# Editing a nanobody against a dodecin domain-containing protein

The target, a dodecin domain-containing protein from *Rhodopila globiformis*, is represented by this sequence: MAVASVTKITAASADGFDAAVREGLERANKTLRNITGLHVMEQKASVNNGKISEYRVTMEVTFILES

The starting binder is a 124-residue nanobody: DVQLVESGGGLVHPGGSLRLSCAASGRTFRIFSMGWFRQAPGKDREFVAAINLIDGETYYADSVQGRFTISRDNDKNSVYLQMNSLKPEDTAVYYCAASNNLFPEKDESEYDYWGRGTQVTVSS

The target site combines strand residues (Ser5 to Thr10, Thr58 and Phe63), helix residues (Arg27, Ala28 and Thr31) and the loop residue Leu32. The nanobody approaches it with its three binding loops, CDR1, CDR2 and CDR3. Numbering runs sequentially along each chain and follows no antibody scheme.

All structures and binding outcomes here are computed, not measured. Each mutant is made from, and compared with, the best design so far, called the reference. Edits are always in the binder.

## Tyr59Phe

Tyr59 in CDR2 hydrogen-bonds to target Arg27. The binder bearing Tyr59Phe is predicted to bind about as well as the reference, which is retained. Without the hydroxyl, the ring only grazes Arg27, so this hydrogen bond appears dispensable.

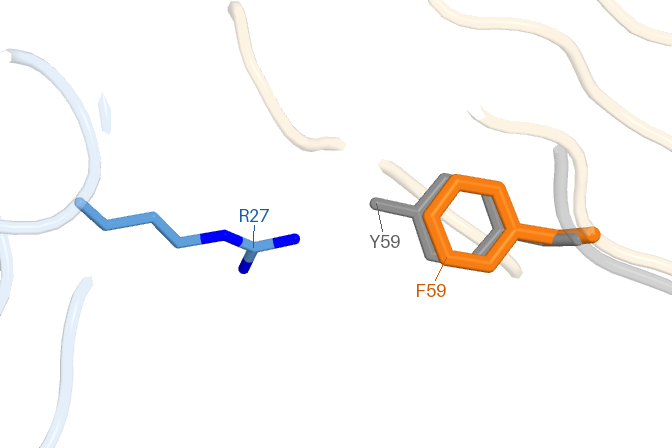
Tyr59Phe beside Arg27, with the old side chain in gray, the new in orange and the target in blue. The close-ups each come from a single predicted structure, whose polar contacts are dashed; the text goes by what most predictions agree on, which may be fewer bonds.

## Glu57Gly, Leu102Phe and Phe103Tyr

Glu57 in CDR2 has no steady contact. In CDR3, Leu102 nestles among target Thr7, Ile9, Ala28, Thr31 and Leu32 and pairs its backbone with Lys8, while Phe103 lies against target Arg27, Ala28 and Thr31. This mutant's predicted affinity is far lower than the reference's. No reliable pose emerges. Larger side chains may crowd the space between strand and helix, although the edits cannot be separated.

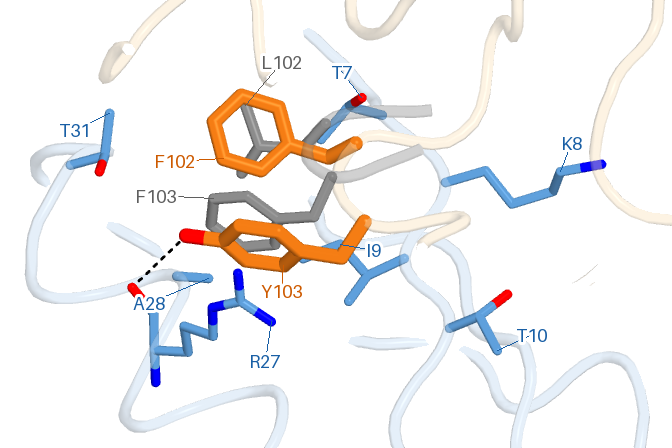
Leu102Phe and Phe103Tyr with target Thr7 to Thr10, Arg27, Ala28 and Thr31.

## Phe32His, Asp55Gln and Asn101Trp

Phe32 in CDR1 rests on target Val6, Thr7 and Phe63. Asp55 in CDR2 touches and hydrogen-bonds to target Thr31, and Asn101 in CDR3 hydrogen-bonds to target Thr10. Together, the edits greatly weaken predicted binding. The mutant cannot be placed with confidence, and with all three loops altered, the cause is unclear.

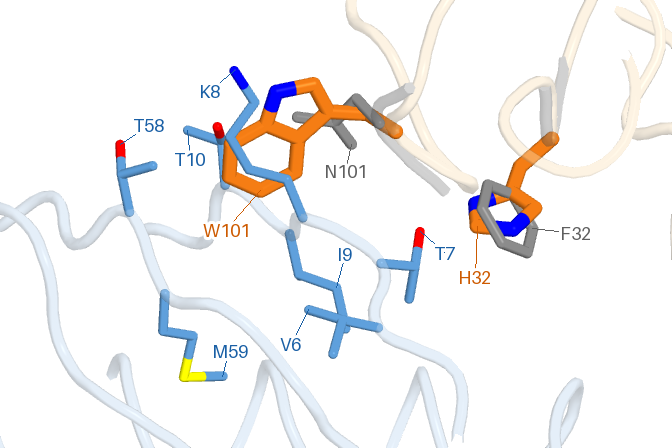
Asn101Trp and Phe32His, laid onto the reference pose, with target Val6 to Thr10, Thr58 and Met59.

## Phe32Leu, Asn52Tyr and Tyr59His

Phe32 covers the target's Val6 and Phe63 patch, Asn52 in CDR2 grazes target Thr31, and Tyr59 bonds to target Arg27. The mutant is predicted to bind about as well as the reference and is not carried forward.

The pose shifts, however. Binder Leu32 only brushes Thr7, Tyr52 brushes Arg27, and His59 has no steady partner. Asp55 leaves Thr31, and binder Asn100 loses its backbone hydrogen bond to Thr7. In exchange, Asp55 and Glu57 form salt bridges with Arg27, and Asn101 meets Ile9. These gains plausibly offset the losses.

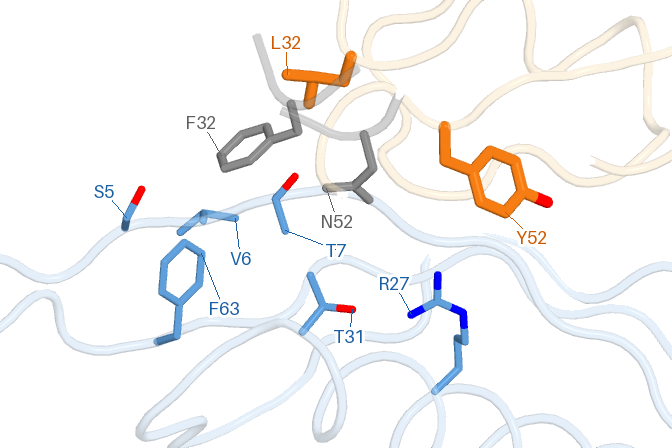
Phe32Leu and Asn52Tyr with target Ser5 to Thr7, Arg27, Thr31 and Phe63.

## Phe32Tyr, Asn100Gly and Phe103Tyr

Phe32 sits against the target's strands and Phe103 against its helix, while Asn100 in CDR3 makes a backbone hydrogen bond to target Thr7. Predicted affinity falls far below that of the reference. The complex has no dependable pose. The added hydroxyls may be awkward to bury, or glycine may loosen CDR3.

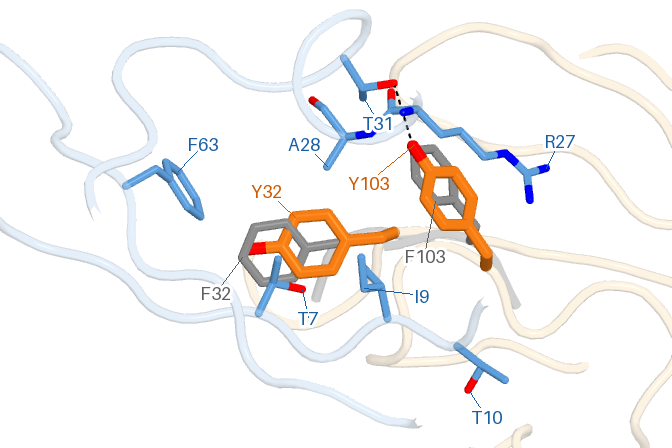
Phe103Tyr and Phe32Tyr with target Thr7, Ile9, Thr10, Arg27, Ala28, Thr31 and Phe63.

## Asn52Asp

Asn52 makes only glancing contact with target Thr31. Asn52Asp sharply weakens predicted binding. The pose becomes uncertain, and so slight a contact does not explain the loss. A new negative charge near binder Asp55 and Glu57 might disturb CDR2.

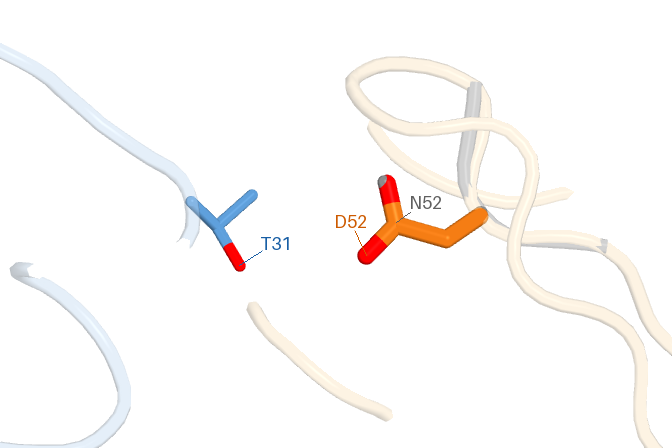
Asn52Asp, laid onto the reference pose, with target Thr31.

## Phe32Pro, Asp55Arg and Asn101Gly

These positions contact the target at the Val6 and Phe63 patch, Thr31 and Thr10, respectively. The binder bearing all three edits is predicted to bind far worse than the reference. No convincing pose is found. Proline removes the aromatic ring, arginine may repel target Arg27, and glycine has no side chain to offer Thr10; any could contribute.

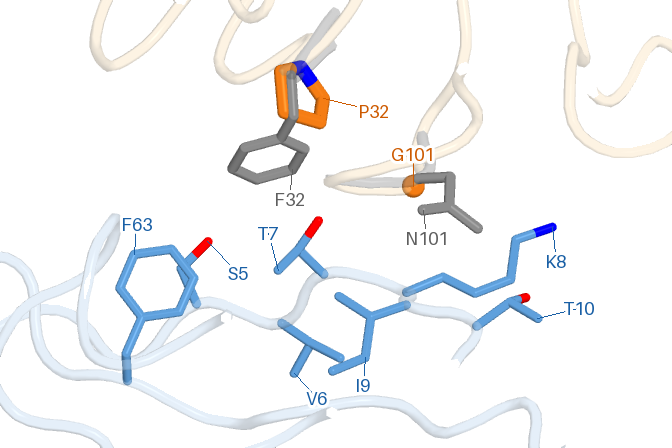
Phe32Pro and Asn101Gly with target Ser5 to Thr10 and Phe63.

## Asp55Ile

Asp55 leans on target Thr31 and hydrogen-bonds to it. The Asp55Ile variant's computed affinity is lower than the reference's. Its placement is unresolved. Isoleucine can pack but has no side-chain group for hydrogen bonding, which suggests that this spot favors a polar residue.

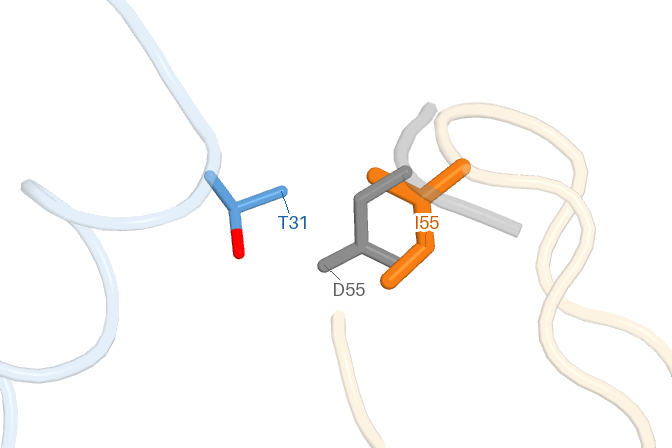
Asp55Ile beside target Thr31.

## Phe32Leu

Here the ring lying on target Val6, Thr7 and Phe63 is the only thing changed. Phe32Leu greatly weakens predicted binding. No trustworthy pose remains, perhaps because leucine covers the patch less fully. Its earlier tolerance alongside Asn52Tyr and Tyr59His probably depends on that mutant's shifted pose.

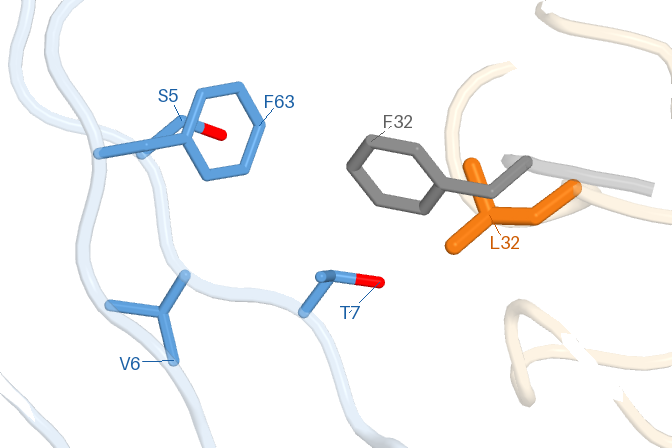
Phe32Leu with target Ser5, Val6, Thr7 and Phe63.

## Asp55Trp, Phe103Tyr and Asp112Asn

Asp55 and Phe103 both contact the target helix, while Asp112 in CDR3 just reaches target Lys8. This mutant is expected to bind far worse than the reference. It lacks a reliable pose. Phe103Tyr now features in three large losses, but always with other edits, so its own effect is unknown.

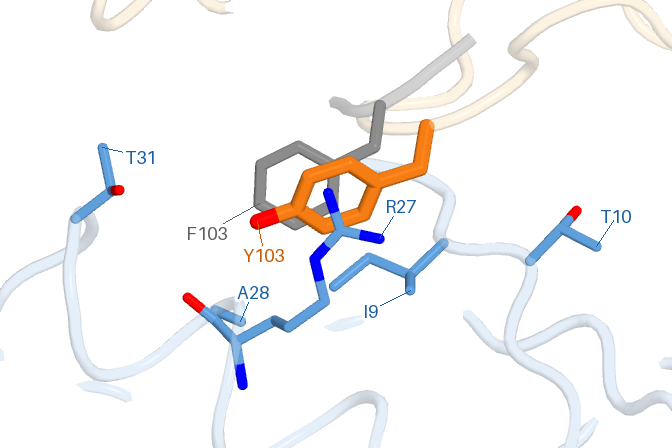
Phe103Tyr with target Ile9, Thr10, Arg27, Ala28 and Thr31.

## Glu105Asn

Glu105 in CDR3 forms a salt bridge with target Arg27. The Glu105Asn variant's predicted affinity is about the same, and the reference stands. Asn105 has no steady target contact, while binder Asn101 gains one with target Ile9. The salt bridge seems to contribute little, or to be easily compensated.

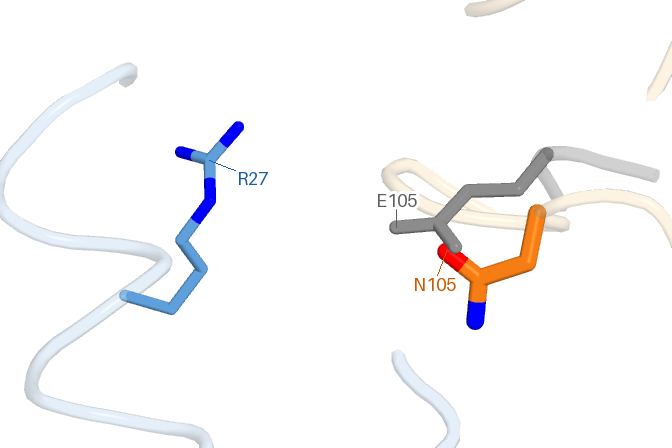
Glu105Asn near target Arg27.

## Glu105Leu

The same partner of target Arg27 now becomes hydrophobic. Glu105Leu weakens predicted binding. The pose is no longer well defined. Since asparagine also gives up the salt bridge without penalty, the likelier problem is a nonpolar side chain in polar surroundings.

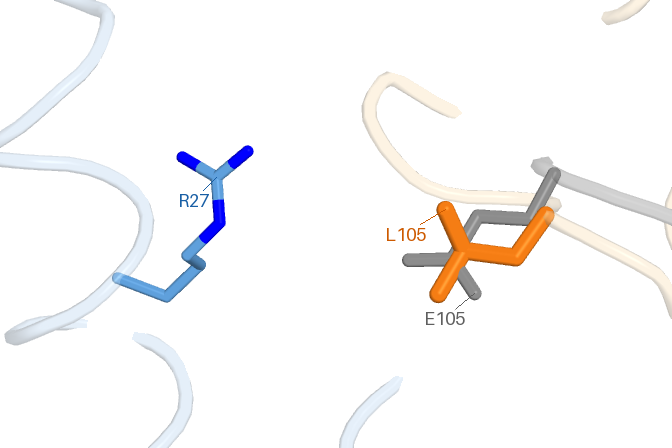
Glu105Leu near target Arg27.

## Asp55His, Asn101Gln and Leu102Ser

Asp55 and Asn101 hydrogen-bond to target Thr31 and Thr10, and Leu102 fills the space between strand and helix. The binder bearing these edits is predicted to bind far worse than the reference. It has no confident placement. Serine would leave that largely hydrophobic space underfilled, though the other edits may share responsibility.

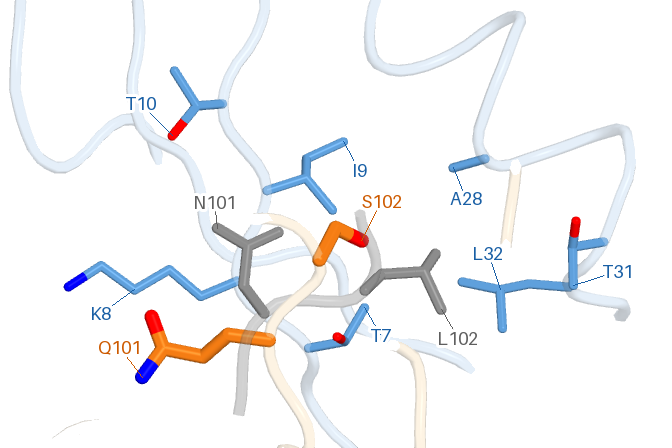
Leu102Ser and Asn101Gln with target Thr7 to Thr10, Ala28, Thr31 and Leu32.

## Asn101Asp

The amide of Asn101 hydrogen-bonds to target Thr10. The Asn101Asp variant's modelled affinity is lower than the reference's. No dependable pose results. Aspartate keeps the size but loses the side-chain hydrogen donor, and its charge may be costly to bury against the strand.

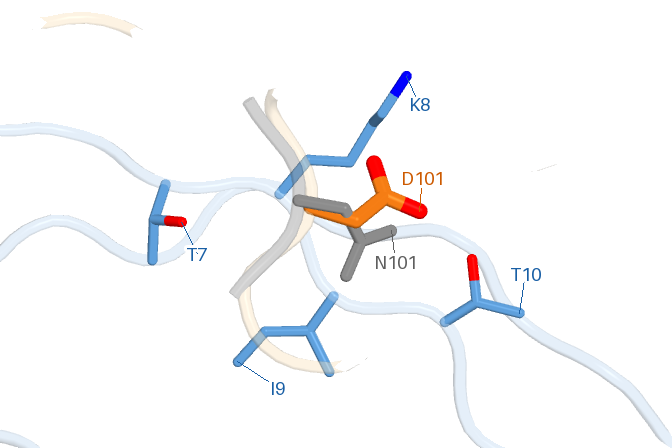
Asn101Asp with target Thr7 to Thr10.

## Asn101Tyr

The same hydrogen-bond partner of target Thr10 is replaced by an aromatic residue. Asn101Tyr greatly strengthens predicted binding, and this mutant becomes the reference. Tyr101 gives up the Thr10 bond and lies across target Lys8, Ile9 and Thr58. Broad packing on the strands, perhaps including the hydrocarbon stem of the lysine, appears to be worth more than one polar contact.

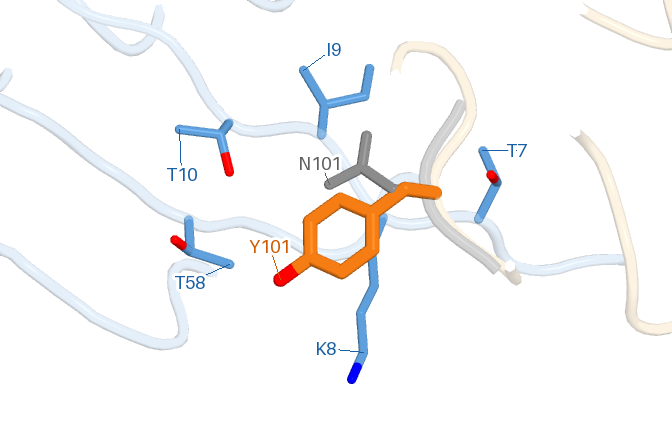
Asn101Tyr with target Thr7 to Thr10 and Thr58.

## Asn52Phe, Tyr59Trp and Tyr101His

In the new reference, Asn52 and Tyr59 only skim target Thr31 and Arg27, while Tyr101 covers target Lys8, Ile9 and Thr58. The triple mutant is predicted to bind far worse. Its pose cannot be assigned reliably. The smaller, more polar histidine may cover the strands poorly, or the two larger rings may crowd CDR2.

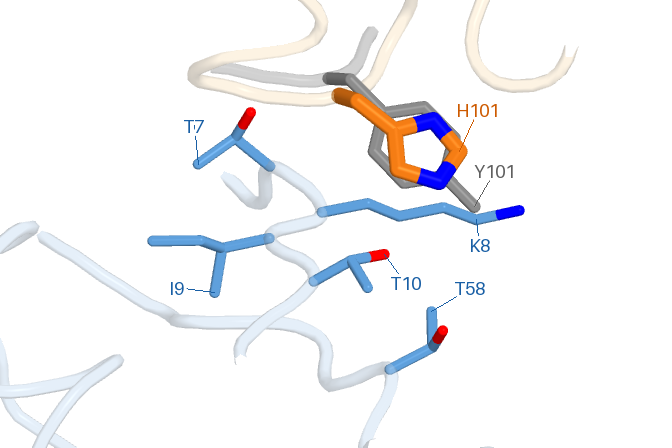
Tyr101His with target Thr7 to Thr10 and Thr58.

## Phe29Tyr, Tyr59Ile and Glu105Gln

Phe29 in CDR1 grazes target Ser5, Tyr59 grazes target Arg27, and Glu105 forms a salt bridge with that arginine. This mutant's predicted affinity is higher, and it becomes the reference.

Tyr29 still grazes Ser5, Ile59 has no steady contact, and Gln105 brushes Thr10. Elsewhere, binder Asp55 and Glu57 both gain salt bridges to Arg27, while Phe103 loses contact with Ala28. Releasing Arg27 to the CDR2 acids may explain the improvement, but no single edit can be credited.

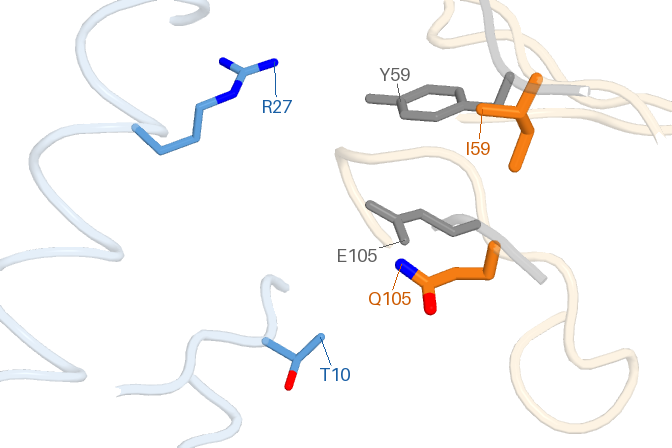
Glu105Gln and Tyr59Ile with target Thr10 and Arg27.

## Leu102Ile

Leu102 contacts target Thr7, Ile9, Thr31 and Leu32, with backbone hydrogen bonds to Thr7 and Lys8. Leu102Ile greatly weakens predicted binding, so the reference is kept. Ile102 preserves those hydrogen bonds but loses Ile9, and binder Asp55 loses its salt bridge to Arg27. The two side chains have the same volume, so shape probably matters: isoleucine branches closer to the backbone.

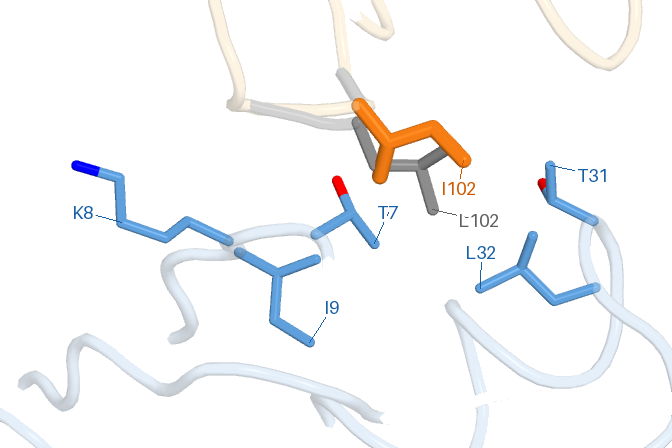
Leu102Ile with target Thr7, Lys8, Ile9, Thr31 and Leu32.

## The resulting design

The best design carries Phe29Tyr, Tyr59Ile, Asn101Tyr and Glu105Gln: DVQLVESGGGLVHPGGSLRLSCAASGRTYRIFSMGWFRQAPGKDREFVAAINLIDGETIYADSVQGRFTISRDNDKNSVYLQMNSLKPEDTAVYYCAASNYLFPQKDESEYDYWGRGTQVTVSS

It is predicted to bind far better than the starting nanobody, with moderate confidence in the modelled interface.

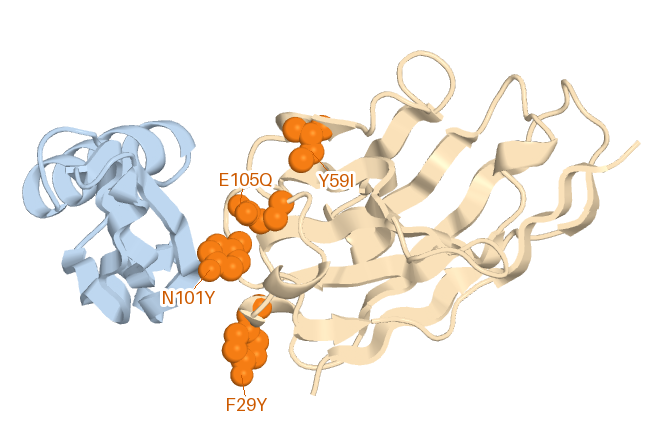
The final complex, with the target in pale blue, the binder in pale orange and side chains that differ from the start as orange spheres.

## What the target asks of a binder

The predictions favor a CDR3 that hydrogen-bonds along the target strand from Val6 to Lys8, through binder Asn100 and the backbone of Leu102. Around these bonds they favor well-fitted packing: tyrosine at 101 over target Lys8, Ile9 and Thr58, and leucine at 102 between strand and helix. Binder Phe103 lies on target Ile9 and Arg27, although it is never edited alone. In CDR1, phenylalanine at 32 suits target Val6, Thr7 and Phe63.

At the helix, the favored design places binder Ile54 and Asp55 against target Thr31 and pairs Asp55 and Glu57 with target Arg27. Binder position 59 tolerates several side chains, and 105 appears to need polarity more than charge.

The predictions argue against aspartate at 52 or 101, isoleucine at 55 or 102, leucine at 105, and leucine at 32 as a lone edit.